Engineer: The starting design is a nanobody against the chemotaxis protein CheW from Paenibacillaceae.

Target: MLLEQTQFIEFQIDQERYAFYIEDVQEIIKIQVLKQFPHAIPYVKGVINLRGQIVPVVSLRGLFHYREVEPTKDTRIIFVNHNNSIIGVIVDEVQRVASFSTIQPPPEKVGDMKGSTFVGIGVAEDGLVAIIRIGQIL

Starting nanobody: QVQLVETGGGLVQAGGSLRLSCATSGFIFDVRIRGWYRQAPGKERELVASIFRSGFEIYADSVKGRFTISRDNAKNTISLEMNSLKPDDTAVYYCNIRWFEGTREQNWGQGTQVTVSS

Folding the sequences together gives this model.
């Protein structure tokens, strides 16, 4: 008898609205200096020690083929679960706890990306929010 | 599971303020998120404010700018400062916690009634 709204952590990349399911989000922090190492994958920006656990950190701008930008005071790392591991994801800004009256199937394309990259499109009063699970974009 | 006891509710006029408090029993080391939820009659329970282990606060739009979540780890309390209250804020308010490991479940407390008259 515990009916709860499905709720999300909404964030932005280049003014575009995205969201993770709140149950996937483990932590949110300000961007920090990352320990870097040589690697072949451009969107992997380094690692960070999150309370004793070494966590890889990726650029979501890089994954989504946006132009990289310098961090701002609003830049955050969202830590999400992926296959019993945690991955840090750099985003431009974290906005709110969101819920959507309607979640529609993704269209064939969302910007320059295939719609199959996304779980769905959340319909909010003031616009649309692309819903992601990290496993679908890696 | 820990015990959660909500207090601080009451009847207030629109535009008024309340401060809710949530006492948690015992030491909570592996908590991922602390949050305040509310449930109005006939509606689903909704998260309105959360604070992550790092201290990052995040809010639903309906309360953003009016409500402030805080915690005091030494006293094992979670608080919600509610300002500029509206009749639509009328609900039973609950605190809750979520753990990282295995999506461990937490029983709900009794909640505390907040009633905002117009």
């Amino acid at each position: 008898m515990l009916l709860e709204q499905t709720q999300f952590i909404e964030f932005q990349i280049d003014q575009e609205r995205y969201a993770f399911y709140i149950e996937d989000v483990q932590e949110i922090i300000k961007i920090q200096v990352l320990k870097q190492f040589p690697h072949a994958i451009p969107y992997v920006k380094g690692v960070i020690n999150l309370r004793g656990q070494i966590v890889p950190v990726v650029s979501l701008r890089g994954l989504f083929h946006y132009r990289e930008v310098e961090p701002t005071k609003d830049t955050r790392i969202i830590f999400v679960n992926h296959n019993n591991s945690i991955i840090g994801v750099i985003v431009d800004e974290v906005q709110r706890v969101a819920s959507f009256s309607t979640i529609q199937p993704p269209p064939e394309k969302v910007g320059d990306m295939k719609g199959s990259t996304f779980v769905g499109i959340g319909v909010a009063e003031d616009g649309l929010v692309a819903i992601i699970r990290i496993g679908q974009i890696l | 599971q820990v015990q959660l006891v909500e207090t601080g509710g009451g009847l207030v006029q629109a535009g008024g303020s309340l401060r809710l408090s949530c006492a948690t029993s015992g030491f909570i080391f592996d908590v991922r998120i602390r949050g305040w939820y509310r449930q109005a009659p006939g509606k689903e329970r909704e998260l309105v404010a959360s604070i992550f282990r790092s201290g990052f606060e995040i809010y639903a739009d309906s309360v953003k700018g009016r409500f402030t979540i805080s915690r005091d780890n030494a006293k094992n309390t979670i608080s919600l400062e509610m300002n500029s209250l509206k009749p639509d804020d009328t609900a039973v308010y609950y605190c809750n916690i979520r753990w990282f490991e295995g999506t461990r479940e937490q029983n709900w407390g009794q909640g505390t009634q907040v009633t905002v008259s117009s």

How does it sit?

Analyst: All structures and binding outcomes here are computed, not measured. Numbering is sequential along each chain, with no antibody scheme. The binder's CDR2 lies against target strands around E27 and V97. Its framework meets the target's N-terminal stretch and Q95 to V97, while CDR1 reaches Q26 and CDR3 reaches E4.

Engineer: The first trial is F29S in CDR1, where the phenylalanine has no steady hold on the target. Is it an upgrade for binding?

Analyst: Yes, a predicted upgrade, so F29S enters the baseline. Serine makes no lasting contact either, so the contacts don't explain the gain.

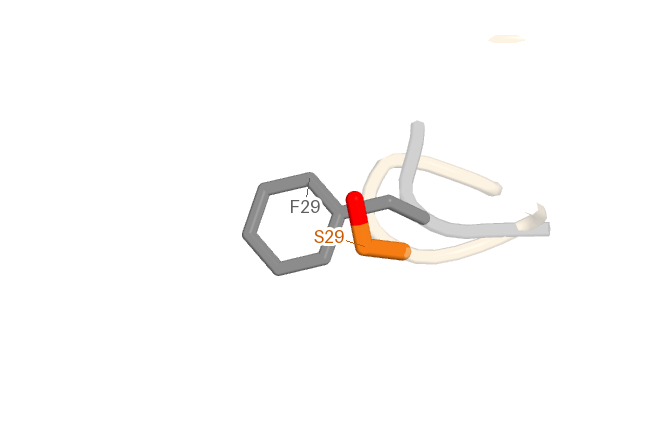
F29S with no target residue near enough to draw; in all close-ups the old side chain is gray, the new one orange and target residues blue. Dashes in these pictures mark polar contacts in a single prediction; the text follows the consensus of the predictions, so the two can differ.

Engineer: Binder F52 in CDR2 packs against target V25, Q26, E27 and I28. Does F52N strengthen binding?

Analyst: No, predicted binding gets far weaker, and no reliable pose emerges. Small, polar asparagine probably cannot replace a broad ring lying along that strand.

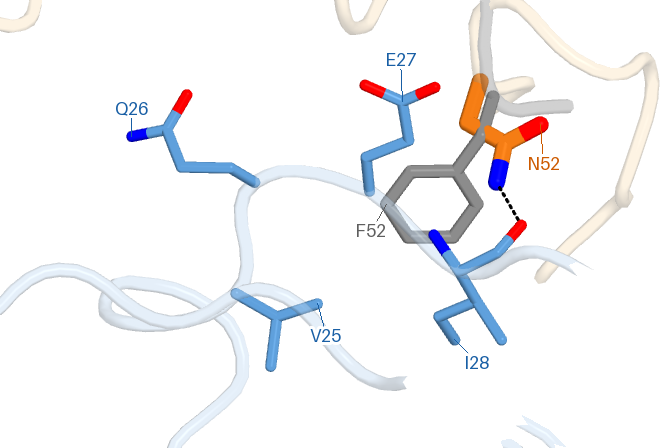
F52N with target V25, Q26, E27 and I28.

Engineer: S54 in CDR2 rests against target E27 and hydrogen-bonds to it and to the backbone of target I28. Does S54I improve binding?

Analyst: No, the prediction is much worse, with the binder's placement uncertain. Isoleucine removes the hydroxyl and adds branched bulk, probably where only a small polar group fits.

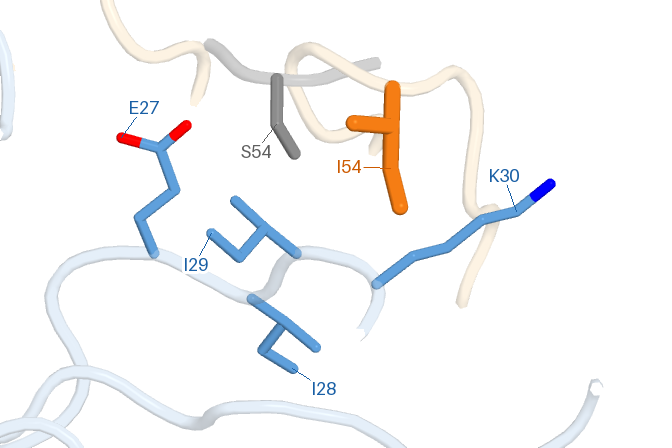
S54I with target E27, I28, I29 and K30.

Engineer: F56 in CDR2 sits against target I28, R76 and V94. Give me a call on F56M: keep, cut, or indifferent?

Analyst: Cut; predicted binding worsens sharply. Methionine still reaches I28 and V94 but loses R76. An aromatic face can lie against arginine, which a flexible chain may imitate poorly.

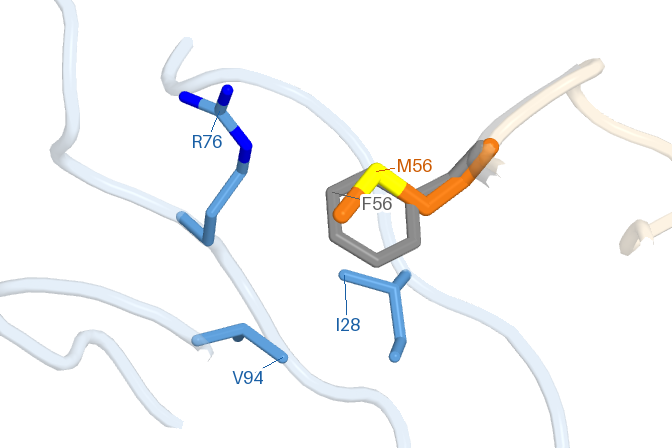
F56M with target I28, R76 and V94.

Engineer: I58 in CDR2 packs against target I9, R96 and V97. Is I58P expected to enhance or reduce affinity?

Analyst: It is expected to reduce it greatly, and the pose becomes doubtful. Proline offers less reach and constrains the backbone, which could upset neighbouring binder Y59's pairing with target V97.

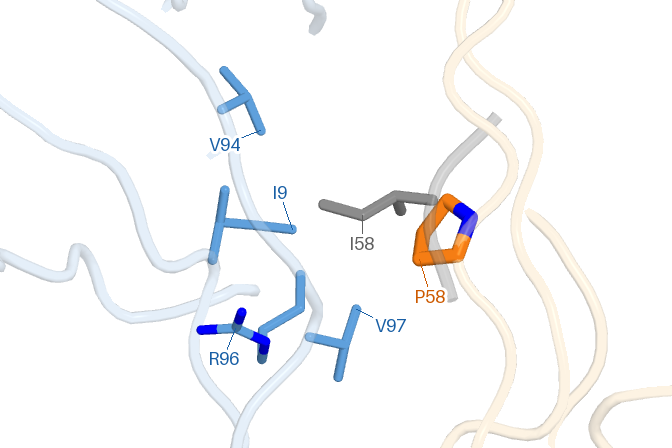
I58P with target I9, V94, R96 and V97.

Engineer: Back at binder F56, the ring over target I28, R76 and V94: is F56G an upgrade on the baseline?

Analyst: No, it's a large predicted downgrade, without a dependable pose. Glycine has no side chain, so it presumably leaves that patch uncovered and loosens CDR2.

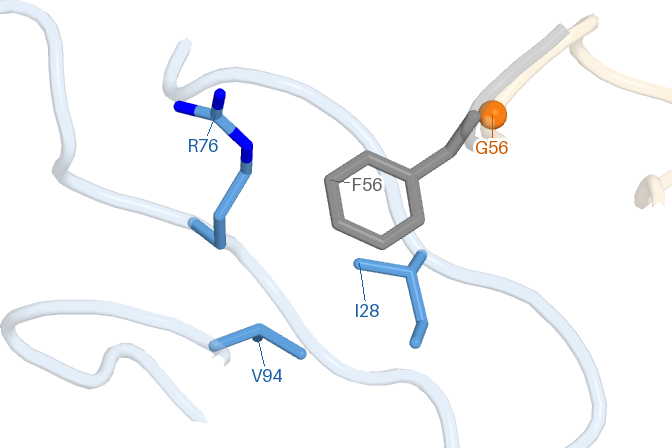
F56G with target I28, R76 and V94.

Engineer: Does I58M strengthen binding, replacing the binder's isoleucine against target I9, R96 and V97?

Analyst: No, predicted binding gets weaker. Methionine keeps those partners and adds V94, while binder R32 gains a hydrogen bond to the backbone of target I22. Extra contacts need not mean a better fit; isoleucine's compact, branched shape may suit the site better.

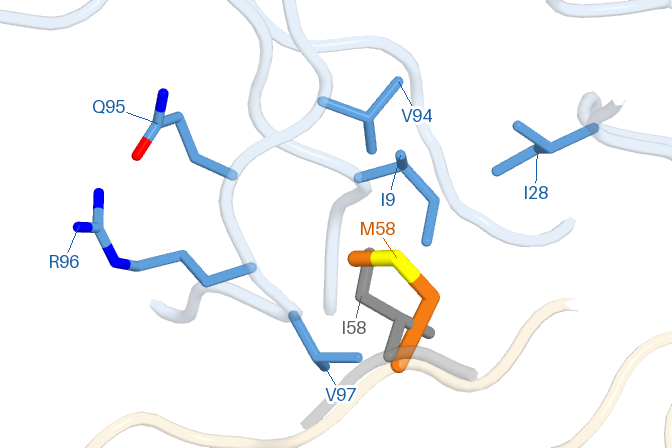
I58M with target I9, I28, V94, Q95, R96 and V97.

Engineer: F56L puts leucine in place of the binder's ring on target I28, R76 and V94. Does it improve binding?

Analyst: No, it makes predicted binding far worse, and no trustworthy pose results. Together with methionine, this suggests that hydrophobicity alone cannot stand in for the flat ring.

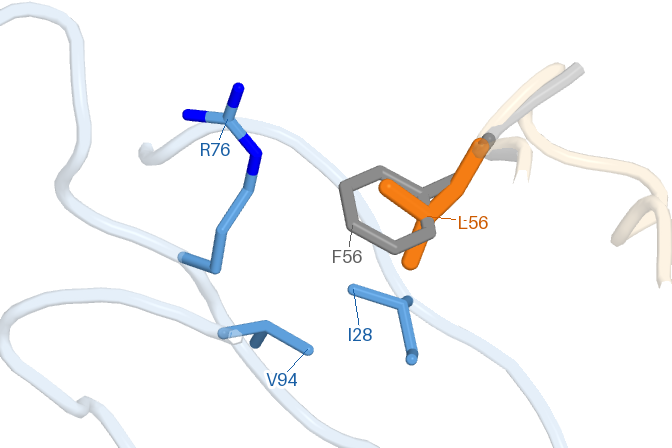
F56L laid onto the earlier design's pose, with target I28, R76 and V94.

Engineer: R98 in CDR3 forms a salt bridge with target E4. What's the call on R98Y?

Analyst: Cut; binding worsens in the prediction. Tyrosine only grazes target I22 and E23, which probably does not repay the lost charge pair.

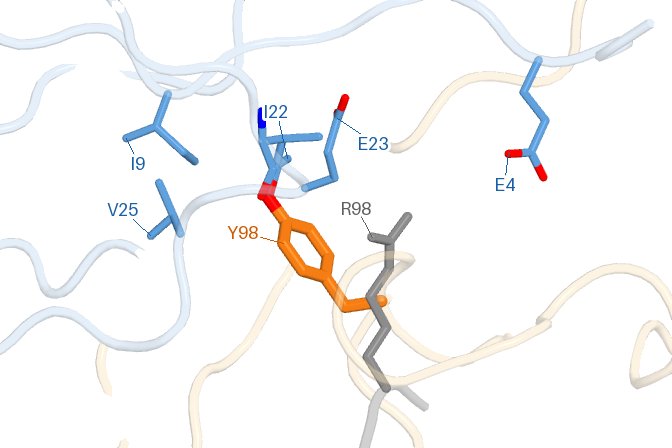
R98Y with target E4, I9, I22, E23 and V25.

Engineer: I33 in CDR1 makes no consistent contact with the target. Is I33M expected to enhance or reduce affinity?

Analyst: It is expected to enhance it, and the baseline becomes F29S/I33M. Methionine packs against I22 in a target helix, and binder R32 gains a hydrogen bond to that residue's backbone. The longer, unbranched chain seems to reach a hydrophobic surface that isoleucine misses.

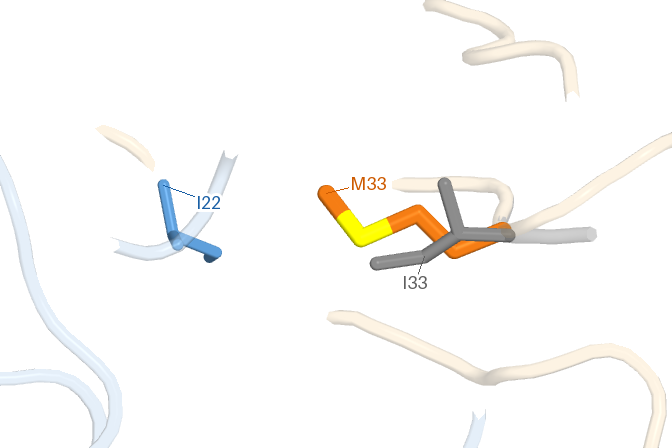
I33M with target I22.

Engineer: R53 in CDR2 lies against R51 in a target loop. Is R53G an upgrade?

Analyst: No, it's a predicted sideways move. Glycine just brushes target E27 and R51, and binder V31's backbone gains a hydrogen bond to R51. Lost packing may be offset by that bond or by removing a like charge.

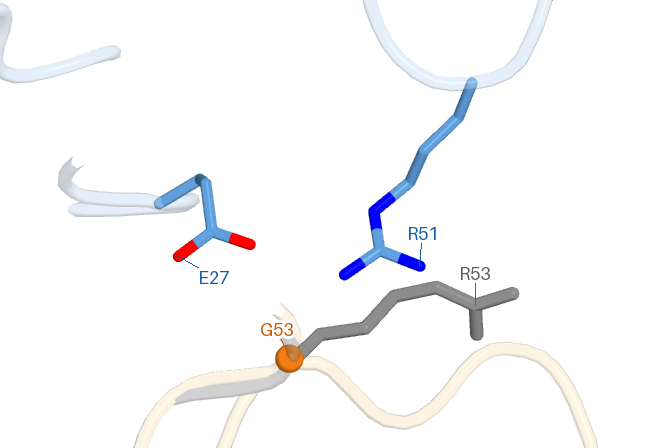
R53G with target E27 and R51.

Engineer: Does R53Y strengthen binding, with a ring replacing the binder's arginine beside target R51?

Analyst: No, predicted binding stays about the same. Tyrosine also packs against R51, apparently with no advantage.

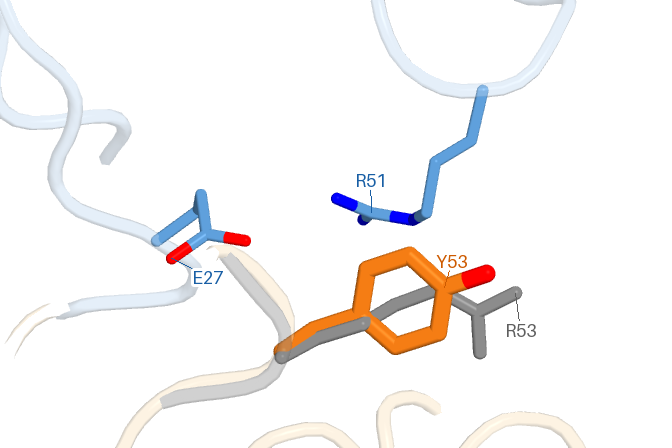
R53Y with target E27 and R51.

Engineer: And R53Q, at that same contact with target R51: does it improve binding?

Analyst: No, it's roughly neutral in the prediction. Glutamine keeps the contact, binder V31's backbone bonds to R51, and binder F100 picks up target L50 and I86. Such different side chains faring alike suggests position 53 contributes little, so arginine stays.

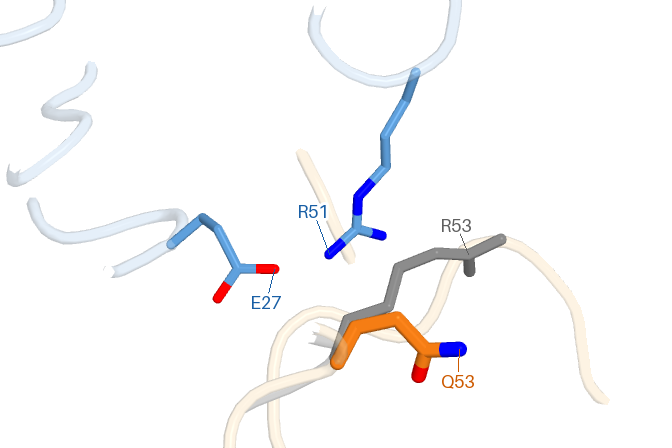
R53Q with target E27 and R51.

Engineer: Y59 in CDR2 hydrogen-bonds to target V97, backbone to backbone. Keep, cut, or indifferent on Y59Q?

Analyst: Indifferent; predicted binding is flat, and tyrosine stays. The bond survives, and binder D61 adds its own backbone bond to V97. Main-chain pairing evidently does not require the ring.

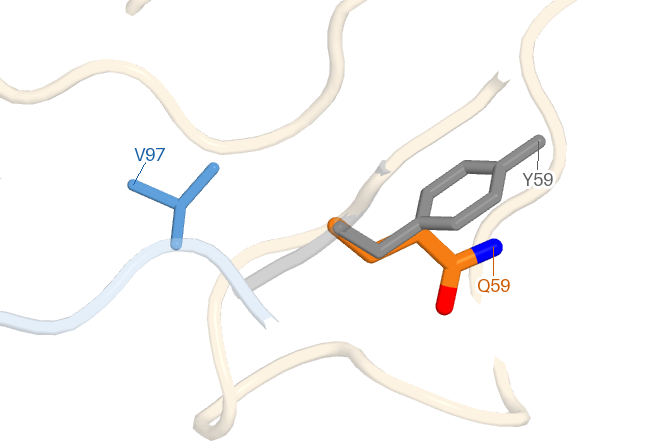
Y59Q with target V97.

Engineer: Is Y59I, at the same backbone link to target V97, expected to enhance or reduce affinity?

Analyst: It is expected to reduce it markedly. The link persists and binder D61 again bonds to V97, but binder I58 loses its packing against target R96. Unlike tyrosine or glutamine, isoleucine branches right beside the backbone, which may disturb its neighbour, though the contacts hardly account for so large a drop.

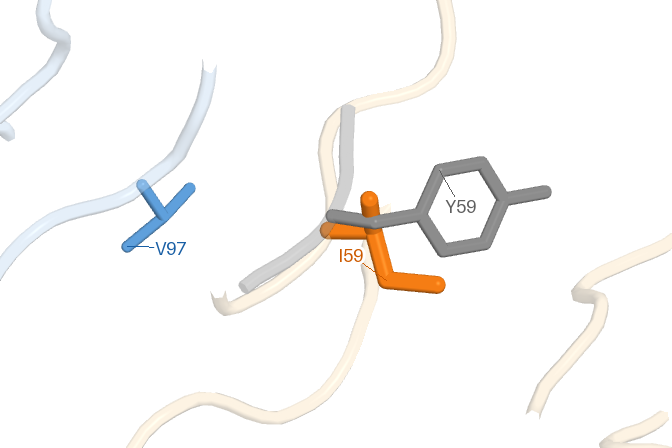
Y59I with target V97.

Engineer: R32 in CDR1 hydrogen-bonds to the backbone of target I22 and V25 and leans on Q26. Is R32F an upgrade?

Analyst: No, it's a predicted downgrade. Phenylalanine keeps Q26 but cannot donate those hydrogen bonds, the likely cause. Binder M33 also loses target I22, and binder F100 gives up target R51 while gaining I86.

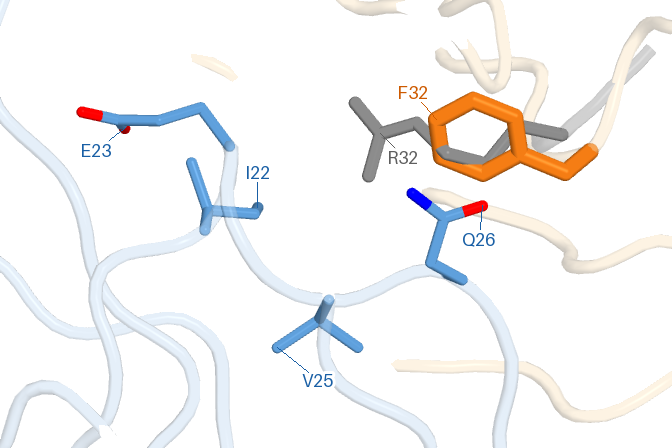
R32F with target I22, E23, V25 and Q26.

Engineer: Does F56N strengthen binding, with an amide replacing the binder's ring on target I28, R76 and V94?

Analyst: No, predicted binding gets weaker. Asparagine retains only target I28, which binder I58 now touches too, and binder M33 loses target I22. The drop is milder than for the other replacements, though from a different baseline. It again suggests that the ring covers this patch best.

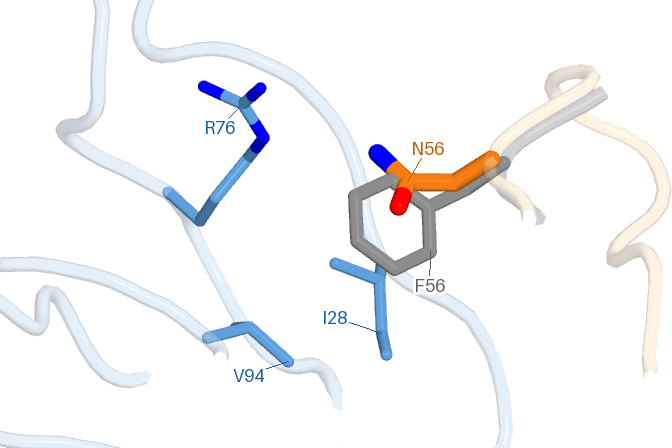
F56N with target I28, R76 and V94.

Engineer: The binder's own I28, in CDR1, has no stable contact with the target. Does I28T improve binding?

Analyst: No, it's predicted to be roughly neutral, so it isn't carried forward. Threonine makes no steady contact either, as fits a position away from the interface.

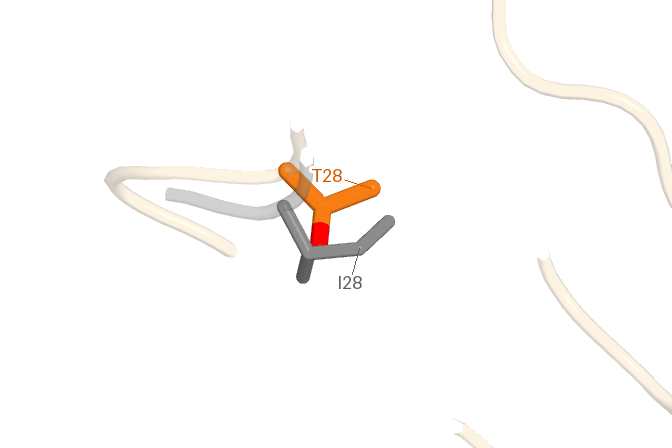
I28T with no target residue near enough to draw.

Engineer: Which design comes out best overall?

Analyst: F29S/I33M, predicted to bind far better than the start, with a confidently modelled interface.

Final nanobody: QVQLVETGGGLVQAGGSLRLSCATSGFISDVRMRGWYRQAPGKERELVASIFRSGFEIYADSVKGRFTISRDNAKNTISLEMNSLKPDDTAVYYCNIRWFEGTREQNWGQGTQVTVSS

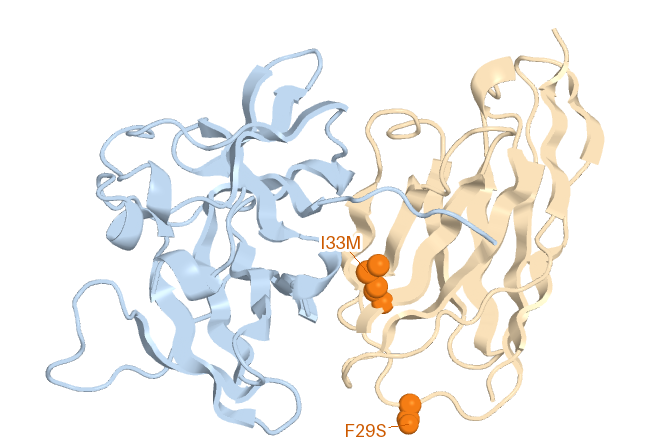
The whole final complex, with the target pale blue, the binder pale orange and side chains that differ from the start as orange spheres.

Engineer: So what does this target want from a binder?

Analyst: The predictions favor a closely fitted CDR2: an aromatic ring at binder 52 along target V25 to I28, another at 56 over I28, R76 and V94, a small hydrogen-bonding serine at 54 beside E27, and isoleucine at 58 against I9, R96 and V97.

Around that, they favor binder R32 for bonding to the target's backbone, R98 for pairing with target E4, and M33 for reaching target I22. Serine beats phenylalanine at binder 29 for reasons that remain unclear. Binder 53 tolerates varied side chains, 28 accepts threonine and 59 accepts glutamine. Framework contacts, including the salt bridge from binder D61 to target R96, persist but are untested by edits.

The predictions argue against giving up the rings at binder 52 and 56, putting a bulky hydrophobe at 54, proline or methionine at 58 or isoleucine at 59, and trading the arginines at 32 and 98 for aromatics.